Interviewer: The starting design is an 86-residue minibinder: LEELLEKMQEVIESMKILAIVFPEDSPVAKAARIMLSRFGVPPSVYEKHRKLFSPEEKEKKRKKVAKKVVELYEKIVELLEEYVSQ

Its target is an HTH luxR-type domain-containing protein from Aurantimonas coralicida: MTVFAGCLGHLGLTAVEAAALLGCSPATVRAKMKGARQMTRDDAAAMIPLFRRILTGDVADEPAGVRDAAAALRILRGVEVVPERRPGPKPK

Folding the sequences together gives this model.
């Protein structure tokens, strides 16, 4: 797994969606995923804001895969705050 | 770059743990399986390990690993920012 392919997987982007984000062709995206072409600093710079939106949950206008990643992190944050164990007595 | 790949791989390994220590029909386990499928990780890779954890170990792992995944994503962003700056 290349760094570039790992980034796309964690962002939840398809090759076509990544091409639109990065301003290149889907063929170029696939080549970078295989390691035939190298990820650039411009690629990383374009991906950083999307990672941050996933972390904050500000993804309403993003592709479905990105929204799923944000939903996953939101669920994981909820586990950290409220452990899933039988709650104590709740009269209500 | 090598550290970035390492952190991303740690997320994948942590998702395998989340998929098996949470109830199979829970939102966490479902989310973990979706993410793992994106990386081409079939259920057979991680489902056989479900019996490795006692109920007590599963409970502790749930919170610890969930926190670790969030922290790894934050670290991935930091590493990408460093890469851009160089």
């Amino acid at each position: 797994m290349t760094v570039f392919a790992g980034c796309l997987g964690h962002l939840g982007l398809t090759a076509v969606e990544a091409a639109a984000l990065l301003g290149c062709s889907p063929a170029t995206v696939r080549a970078k995923m295989k390691g035939a072409r190298q990820m650039t600093r411009d690629d990383a710079a374009a991906m950083i804001p999307l990672f941050r939106r996933i972390l904050t949950g500000d993804v309403a206008d993003e592709p479905a895969g990105v929204r799923d990643a944000a939903a996953a992190l939101r669920i994981l944050r909820g586990v950290e705050v409220v452990p899933e164990r039988r709650p104590g007595p709740k009269p209500k | 770059l090598e550290e970035l790949l390492e952190k991303m791989q740690e997320v994948i390994e942590s998702m395998k743990i989340l998929a098996i220590v949470f109830p199979e029909d829970s939102p966490v386990a479902k989310a973990a399986r979706i993410m793992l499928s994106r990386f081409g990780v079939p259920p057979s890779v991680y489902e056989k390990h479900r019996k490795l954890f006692s109920p007590e170990e599963k409970e502790k792992k749930r919170k610890k690993v969930a926190k670790k995944v969030v922290e790894l994503y934050e670290k991935i962003v930091e590493l990408l920012e460093e890469y851009v700056s160089q």

How does the binder sit?

Designer: All the structures and binding effects we discuss are computed, not measured. Binder helix 1 lies against target M1, V3 and H10, while helix 2 reaches target G9, A72 and I75. Helix 4 runs along a largely hydrophobic stretch of the target, from V79 and L76 past F51 and I48 to R41.

Interviewer: The first step makes binder mutations A32V and K63A. What happens?

Designer: Predicted binding is stronger, so both enter the baseline, the best design so far. Position 32 in helix 2 has no lasting target contact either way, and position 63 in helix 4 still only grazes target V79. The contacts don't explain the gain.

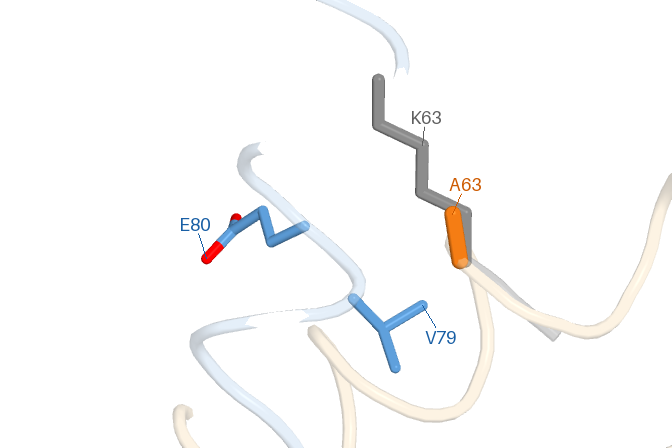
Binder mutation K63A near target V79 and E80, with the old side chain gray, the new one orange and target residues blue. Only one of the repeated predictions is pictured each time, with dashes for its possible hydrogen bonds; only those that persist from model to model count as bonds in the text.

Interviewer: What about L1E, L18Y and A31L?

Designer: Computed binding goes down, and the baseline stays. Binder positions 1 and 18 keep their respective partners, target V3 and L76. In helix 2, L31 reaches beyond target A72 to D68 and A71, but binder P27 and I34 lose their contacts. The larger side chain may displace its neighbors, though its effect isn't isolated.

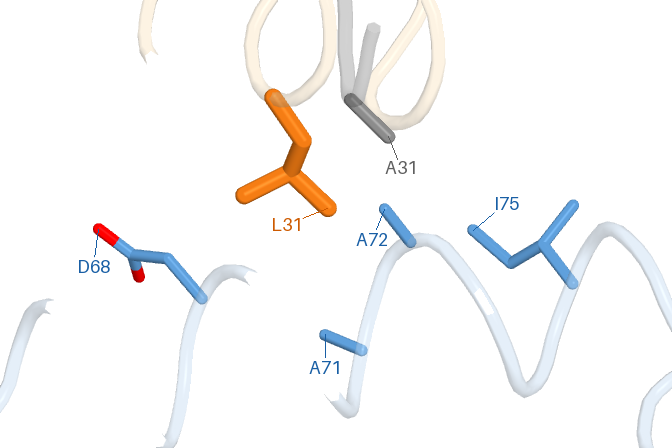
Binder mutation A31L beside target D68, A71, A72 and I75.

Interviewer: And M8Q with K51E?

Designer: Predicted binding is essentially unchanged, so neither is kept. In helix 1, glutamine gives up methionine's contact with target C7 and hydrogen-bonds to the backbone of target V3, possibly an even trade. Binder position 51, in helix 3, stays off the interface.

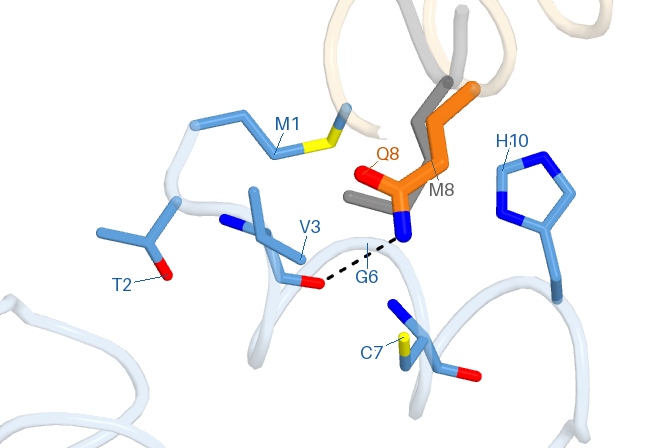
Binder mutation M8Q with target V3, G6, C7 and H10.

Interviewer: How do V28I, Y73P and E81H fare?

Designer: They are predicted to impair binding and are dropped. Binder Y73 hydrogen-bonds to the backbone of target H10 and rests against target H10, F51, L55 and L73. Proline retains only the leucine contacts and may also distort helix 4. Binder I28 still meets target I75, while H81 replaces a salt bridge to target R52 with a hydrogen bond.

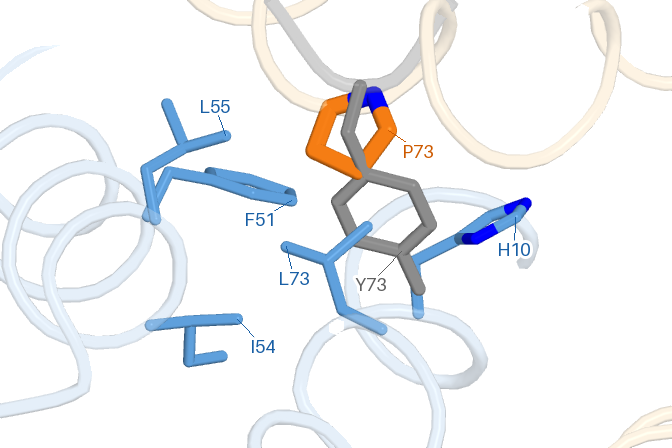
Binder mutation Y73P among target H10, F51, L55 and L73.

Interviewer: What do V11T and A66L do?

Designer: The predicted effect is negative, so the baseline holds. In helix 1, threonine only brushes target H10, where valine sat snugly. In helix 4, L66 keeps alanine's partners, target L76 and V79, but binder L18 and V69 lose touch with that same L76. Extra bulk may be prying this patch apart.

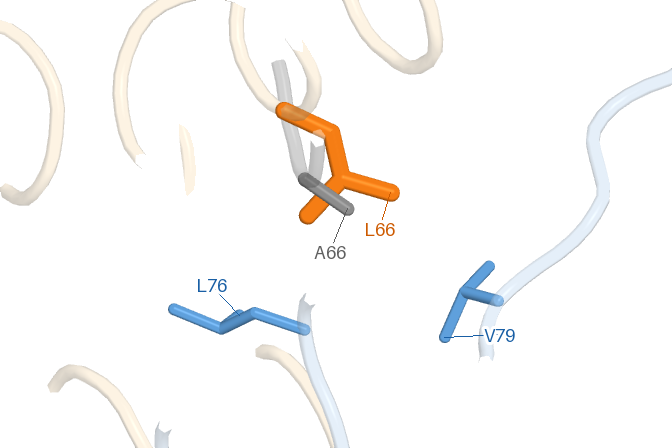
Binder mutation A66L next to target L76 and V79.

Interviewer: What comes of V70Q and Q86W?

Designer: The design is less likely to bind, by the model, and is set aside. Position 70 in helix 4 still leans on target R77, and the binder's terminal residue keeps its backbone hydrogen bond to target R41. Binder I34 loses target D68, but the contacts offer no clear cause.

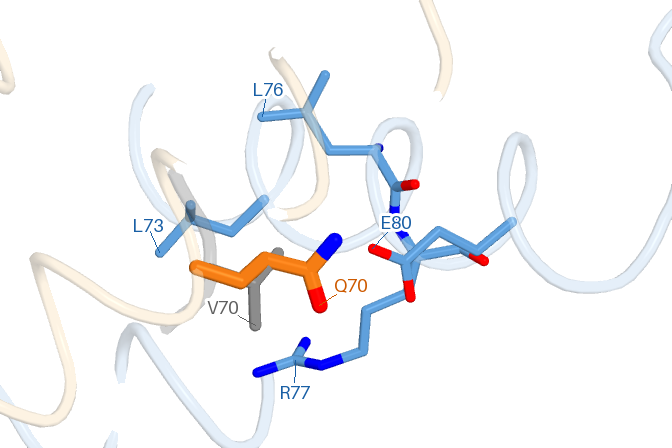
Binder mutation V70Q near target L73, L76, R77 and E80.

Interviewer: Suppose the step is M8F, F22V and I76V?

Designer: Predicted binding is weaker, and none is retained. Binder F8 adds contact with target M1 but loses the backbone hydrogen bond to target H10. Shrinking the binder's loop residue F22 removes its contact with target V79, while binder V76 still reaches target F51. Either loss could contribute.

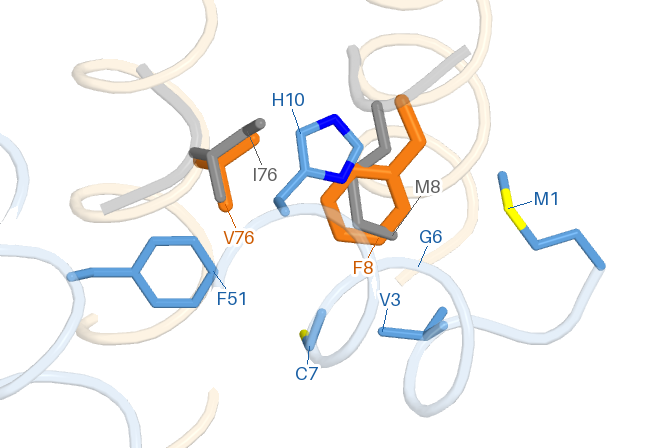
Binder mutations M8F and I76V with target M1, V3, H10 and F51.

Interviewer: And M8Q, V11A and F53L together?

Designer: Computed binding goes up, and all three join the baseline. Binder Q8 again bonds to the backbone of target V3, this time keeping its own backbone bond to target H10. Binder A11 hardly reaches that histidine, but Y73 gains a hydrogen bond to it, and loop position 53 stays off the interface. Since M8Q made no difference alongside K51E, its companions may matter; perhaps alanine gives the histidine room to settle.

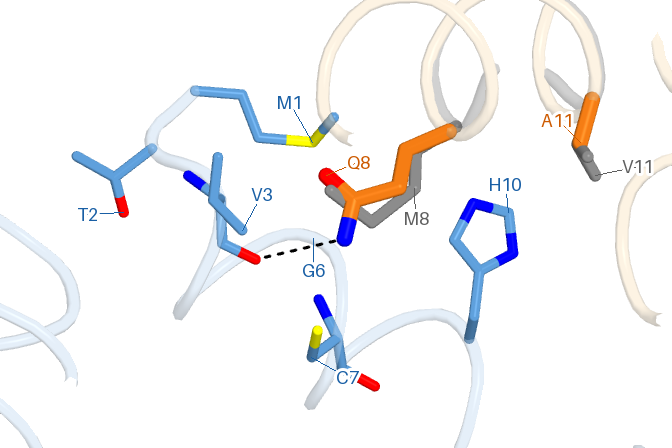
Binder mutations M8Q and V11A beside target V3, G6, C7 and H10.

Interviewer: What follows from R62M, A66L and Q86E?

Designer: Predicted binding is far weaker, so they are discarded. In helix 4, position 62 loses its faint touch on target V79, and L66 still meets target L76 and V79. Binder position 86 remains marginal at target R41. Elsewhere, binder V28 loses target I75 and Y73 loses target F51. Leucine may again shift the fit, but the contacts don't account for so large a drop.

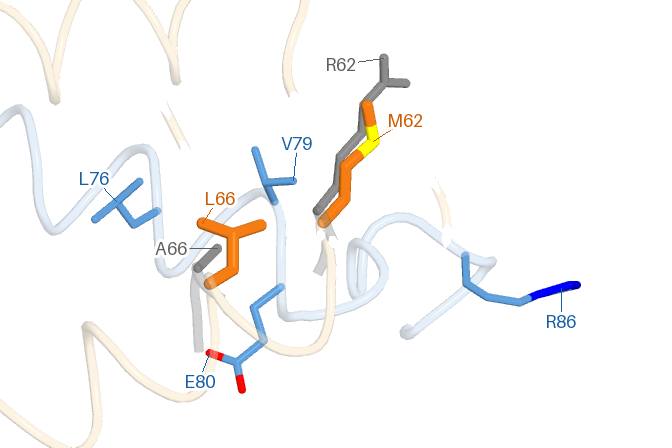
Binder mutations A66L and R62M near target L76, V79 and E80.

Interviewer: How about Q8V, V32L and Q86W?

Designer: This step is predicted to impair binding and isn't kept. Valine lacks glutamine's amide, so the bond to the backbone of target V3 disappears. Binder position 32 loses a glancing contact with target L76, and its helix 2 neighbors P27, A31 and I34 also disengage. Binder W86 only skims target R41, apparently offering little in return.

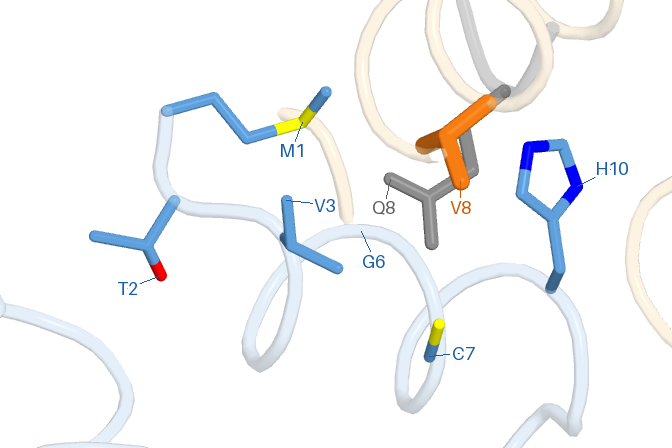
Binder mutation Q8V with target V3, G6 and H10.

Interviewer: What is the effect of E59M and A66E?

Designer: Computed binding falls, leaving the baseline as it is. Position 59 in helix 4 has no stable target contact in either form. Binder E66 keeps target L76 but loses V79, which binder F22 also releases. A charged carboxylate probably suits this hydrophobic patch poorly.

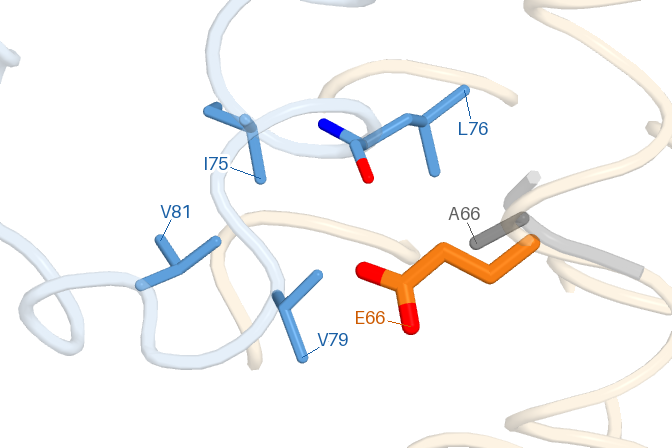
Binder mutation A66E near target I75, L76, V79 and V81.

Interviewer: And M35S, A66F and Y83E?

Designer: The predicted effect is strongly negative, and all are dropped. In helix 2, serine gives up methionine's packing against target H10, A69 and A72, keeping just a trace at A69. Binder F66 trades target V79 for L73 and R77, while binder V69 and V70 lose their contacts. Near the end of helix 4, E83 offers only a backbone bond to target R41, where tyrosine covered target M39, T40, R41 and A44. Lost packing and crowding plausibly add up.

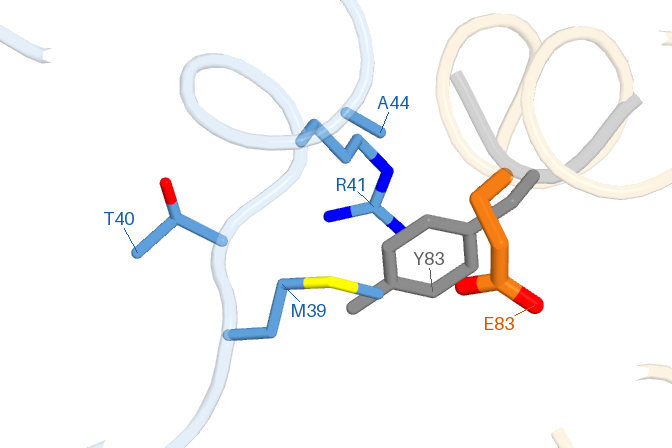
Binder mutation Y83E beside target M39, T40, R41 and A44.

Interviewer: Where do M35P, Y73E and E81K lead?

Designer: To weaker predicted binding, so the baseline stands. Binder P35 loses methionine's contacts and may disrupt helix 2. Binder E73 still hydrogen-bonds to target H10, but no longer reaches its backbone or target F51 and L55. Binder K81 puts a positive charge beside target R52, replacing a salt bridge. Any of these could hurt.

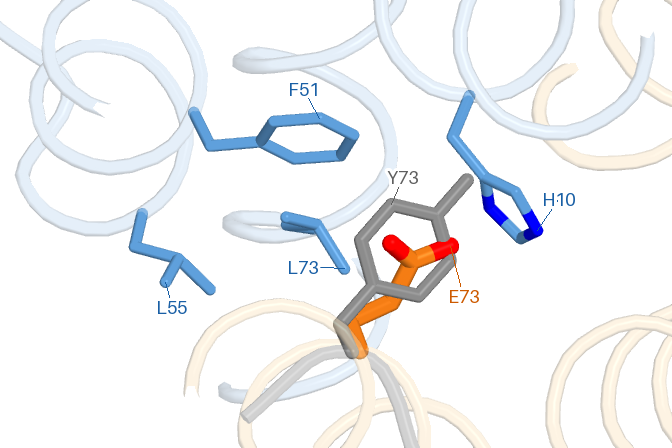
Binder mutation Y73E among target H10, F51, L55 and L73.

Interviewer: What happens with R62Q and E81Y?

Designer: Computed binding stays about level, and neither is adopted. Binder position 62 still grazes target V79. Binder Y81 keeps contact with target I48 but has no salt bridge to target R52, suggesting that the bridge is dispensable here.

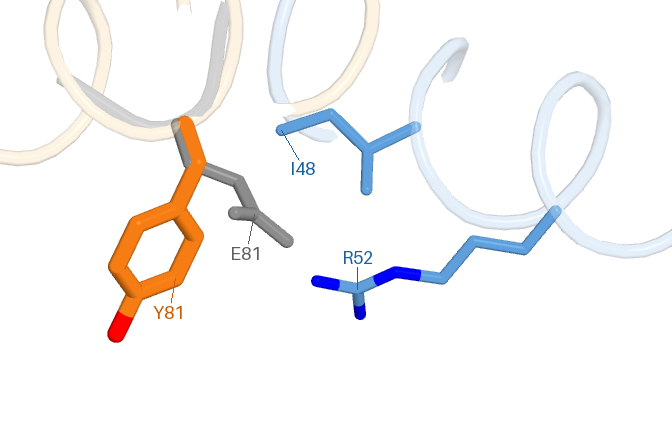
Binder mutation E81Y next to target I48 and R52.

Interviewer: How do R38N, K67R and Y83F fare?

Designer: The design is more likely to bind, by the model, and becomes the baseline. In helix 2, N38 exchanges a salt bridge with target D68 for contact with target G9 and a hydrogen bond to its backbone, which glycine leaves accessible. Binder R67 newly brushes target V81. Binder F83 loses tyrosine's bond to the backbone of target M39 but preserves the ring's packing, and its own backbone bonds to target R41. The ring seems to matter more than the hydroxyl, though no single mutation can take the credit.

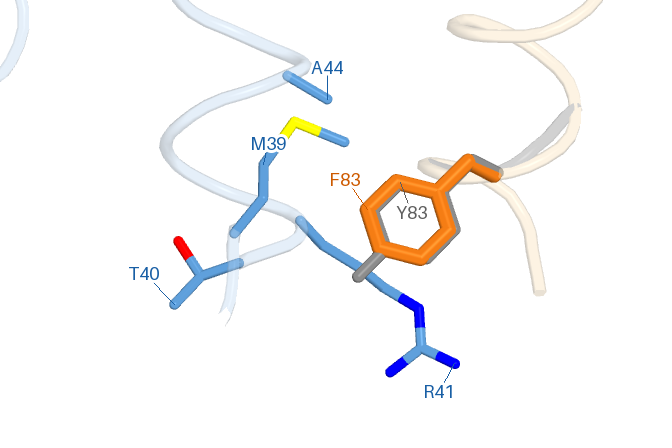
Binder mutation Y83F beside target M39, T40, R41 and A44.

Interviewer: And L5F with K60R?

Designer: They are predicted to improve binding, and both are kept. In helix 1, F5 rests on target V3 but drops leucine's contact with target M1. Position 60 in helix 4 stays off the interface, and binder F83 loses its backbone bond to target R41. These contacts leave the gain unexplained.

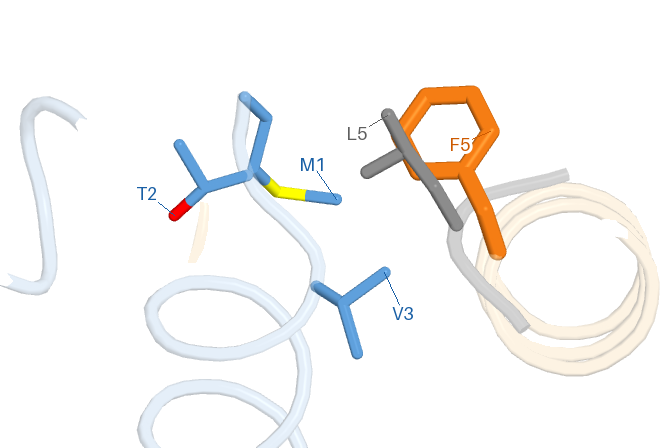
Binder mutation L5F near target M1, T2 and V3.

Interviewer: Which design is best overall?

Designer: The one carrying L5F, M8Q, V11A, A32V, R38N, F53L, K60R, K63A, K67R and Y83F. Its predicted binding is far stronger than the starting design's, and its interface is modelled with confidence.

Its sequence is: LEELFEKQQEAIESMKILAIVFPEDSPVAKAVRIMLSNFGVPPSVYEKHRKLLSPEEKERKRAKVARKVVELYEKIVELLEEFVSQ

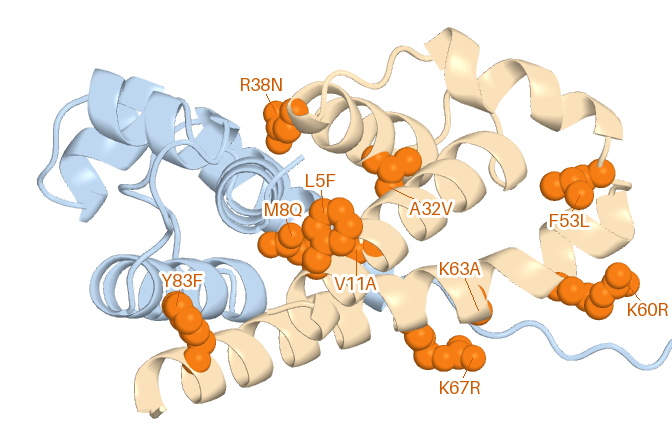
The final complex, with the target pale blue, the binder pale orange and side chains that differ from the start as orange spheres.

Interviewer: So what does this target want from a binder?

Designer: The predictions favor a hydrophobic face on helix 4, with binder I76, V77, L80 and V84 covering target F51, I48 and A44. They favor tyrosine at binder position 73, combining packing with hydrogen bonds to target H10, and an aromatic ring at 83. Binder M35 and F22 supply large nonpolar side chains against target A72 and V79, respectively, while the amides of binder Q8 and N38 bond to the target's backbone at V3 and G9.

Because the mutations come in groups, rules for single positions are inferences. Still, the predictions favor keeping binder position 66 small, since every step placing leucine, glutamate or phenylalanine there lowers computed binding. They also argue against proline in the contacting helices, glutamate in place of the rings at 73 and 83, and a positive charge facing target R52.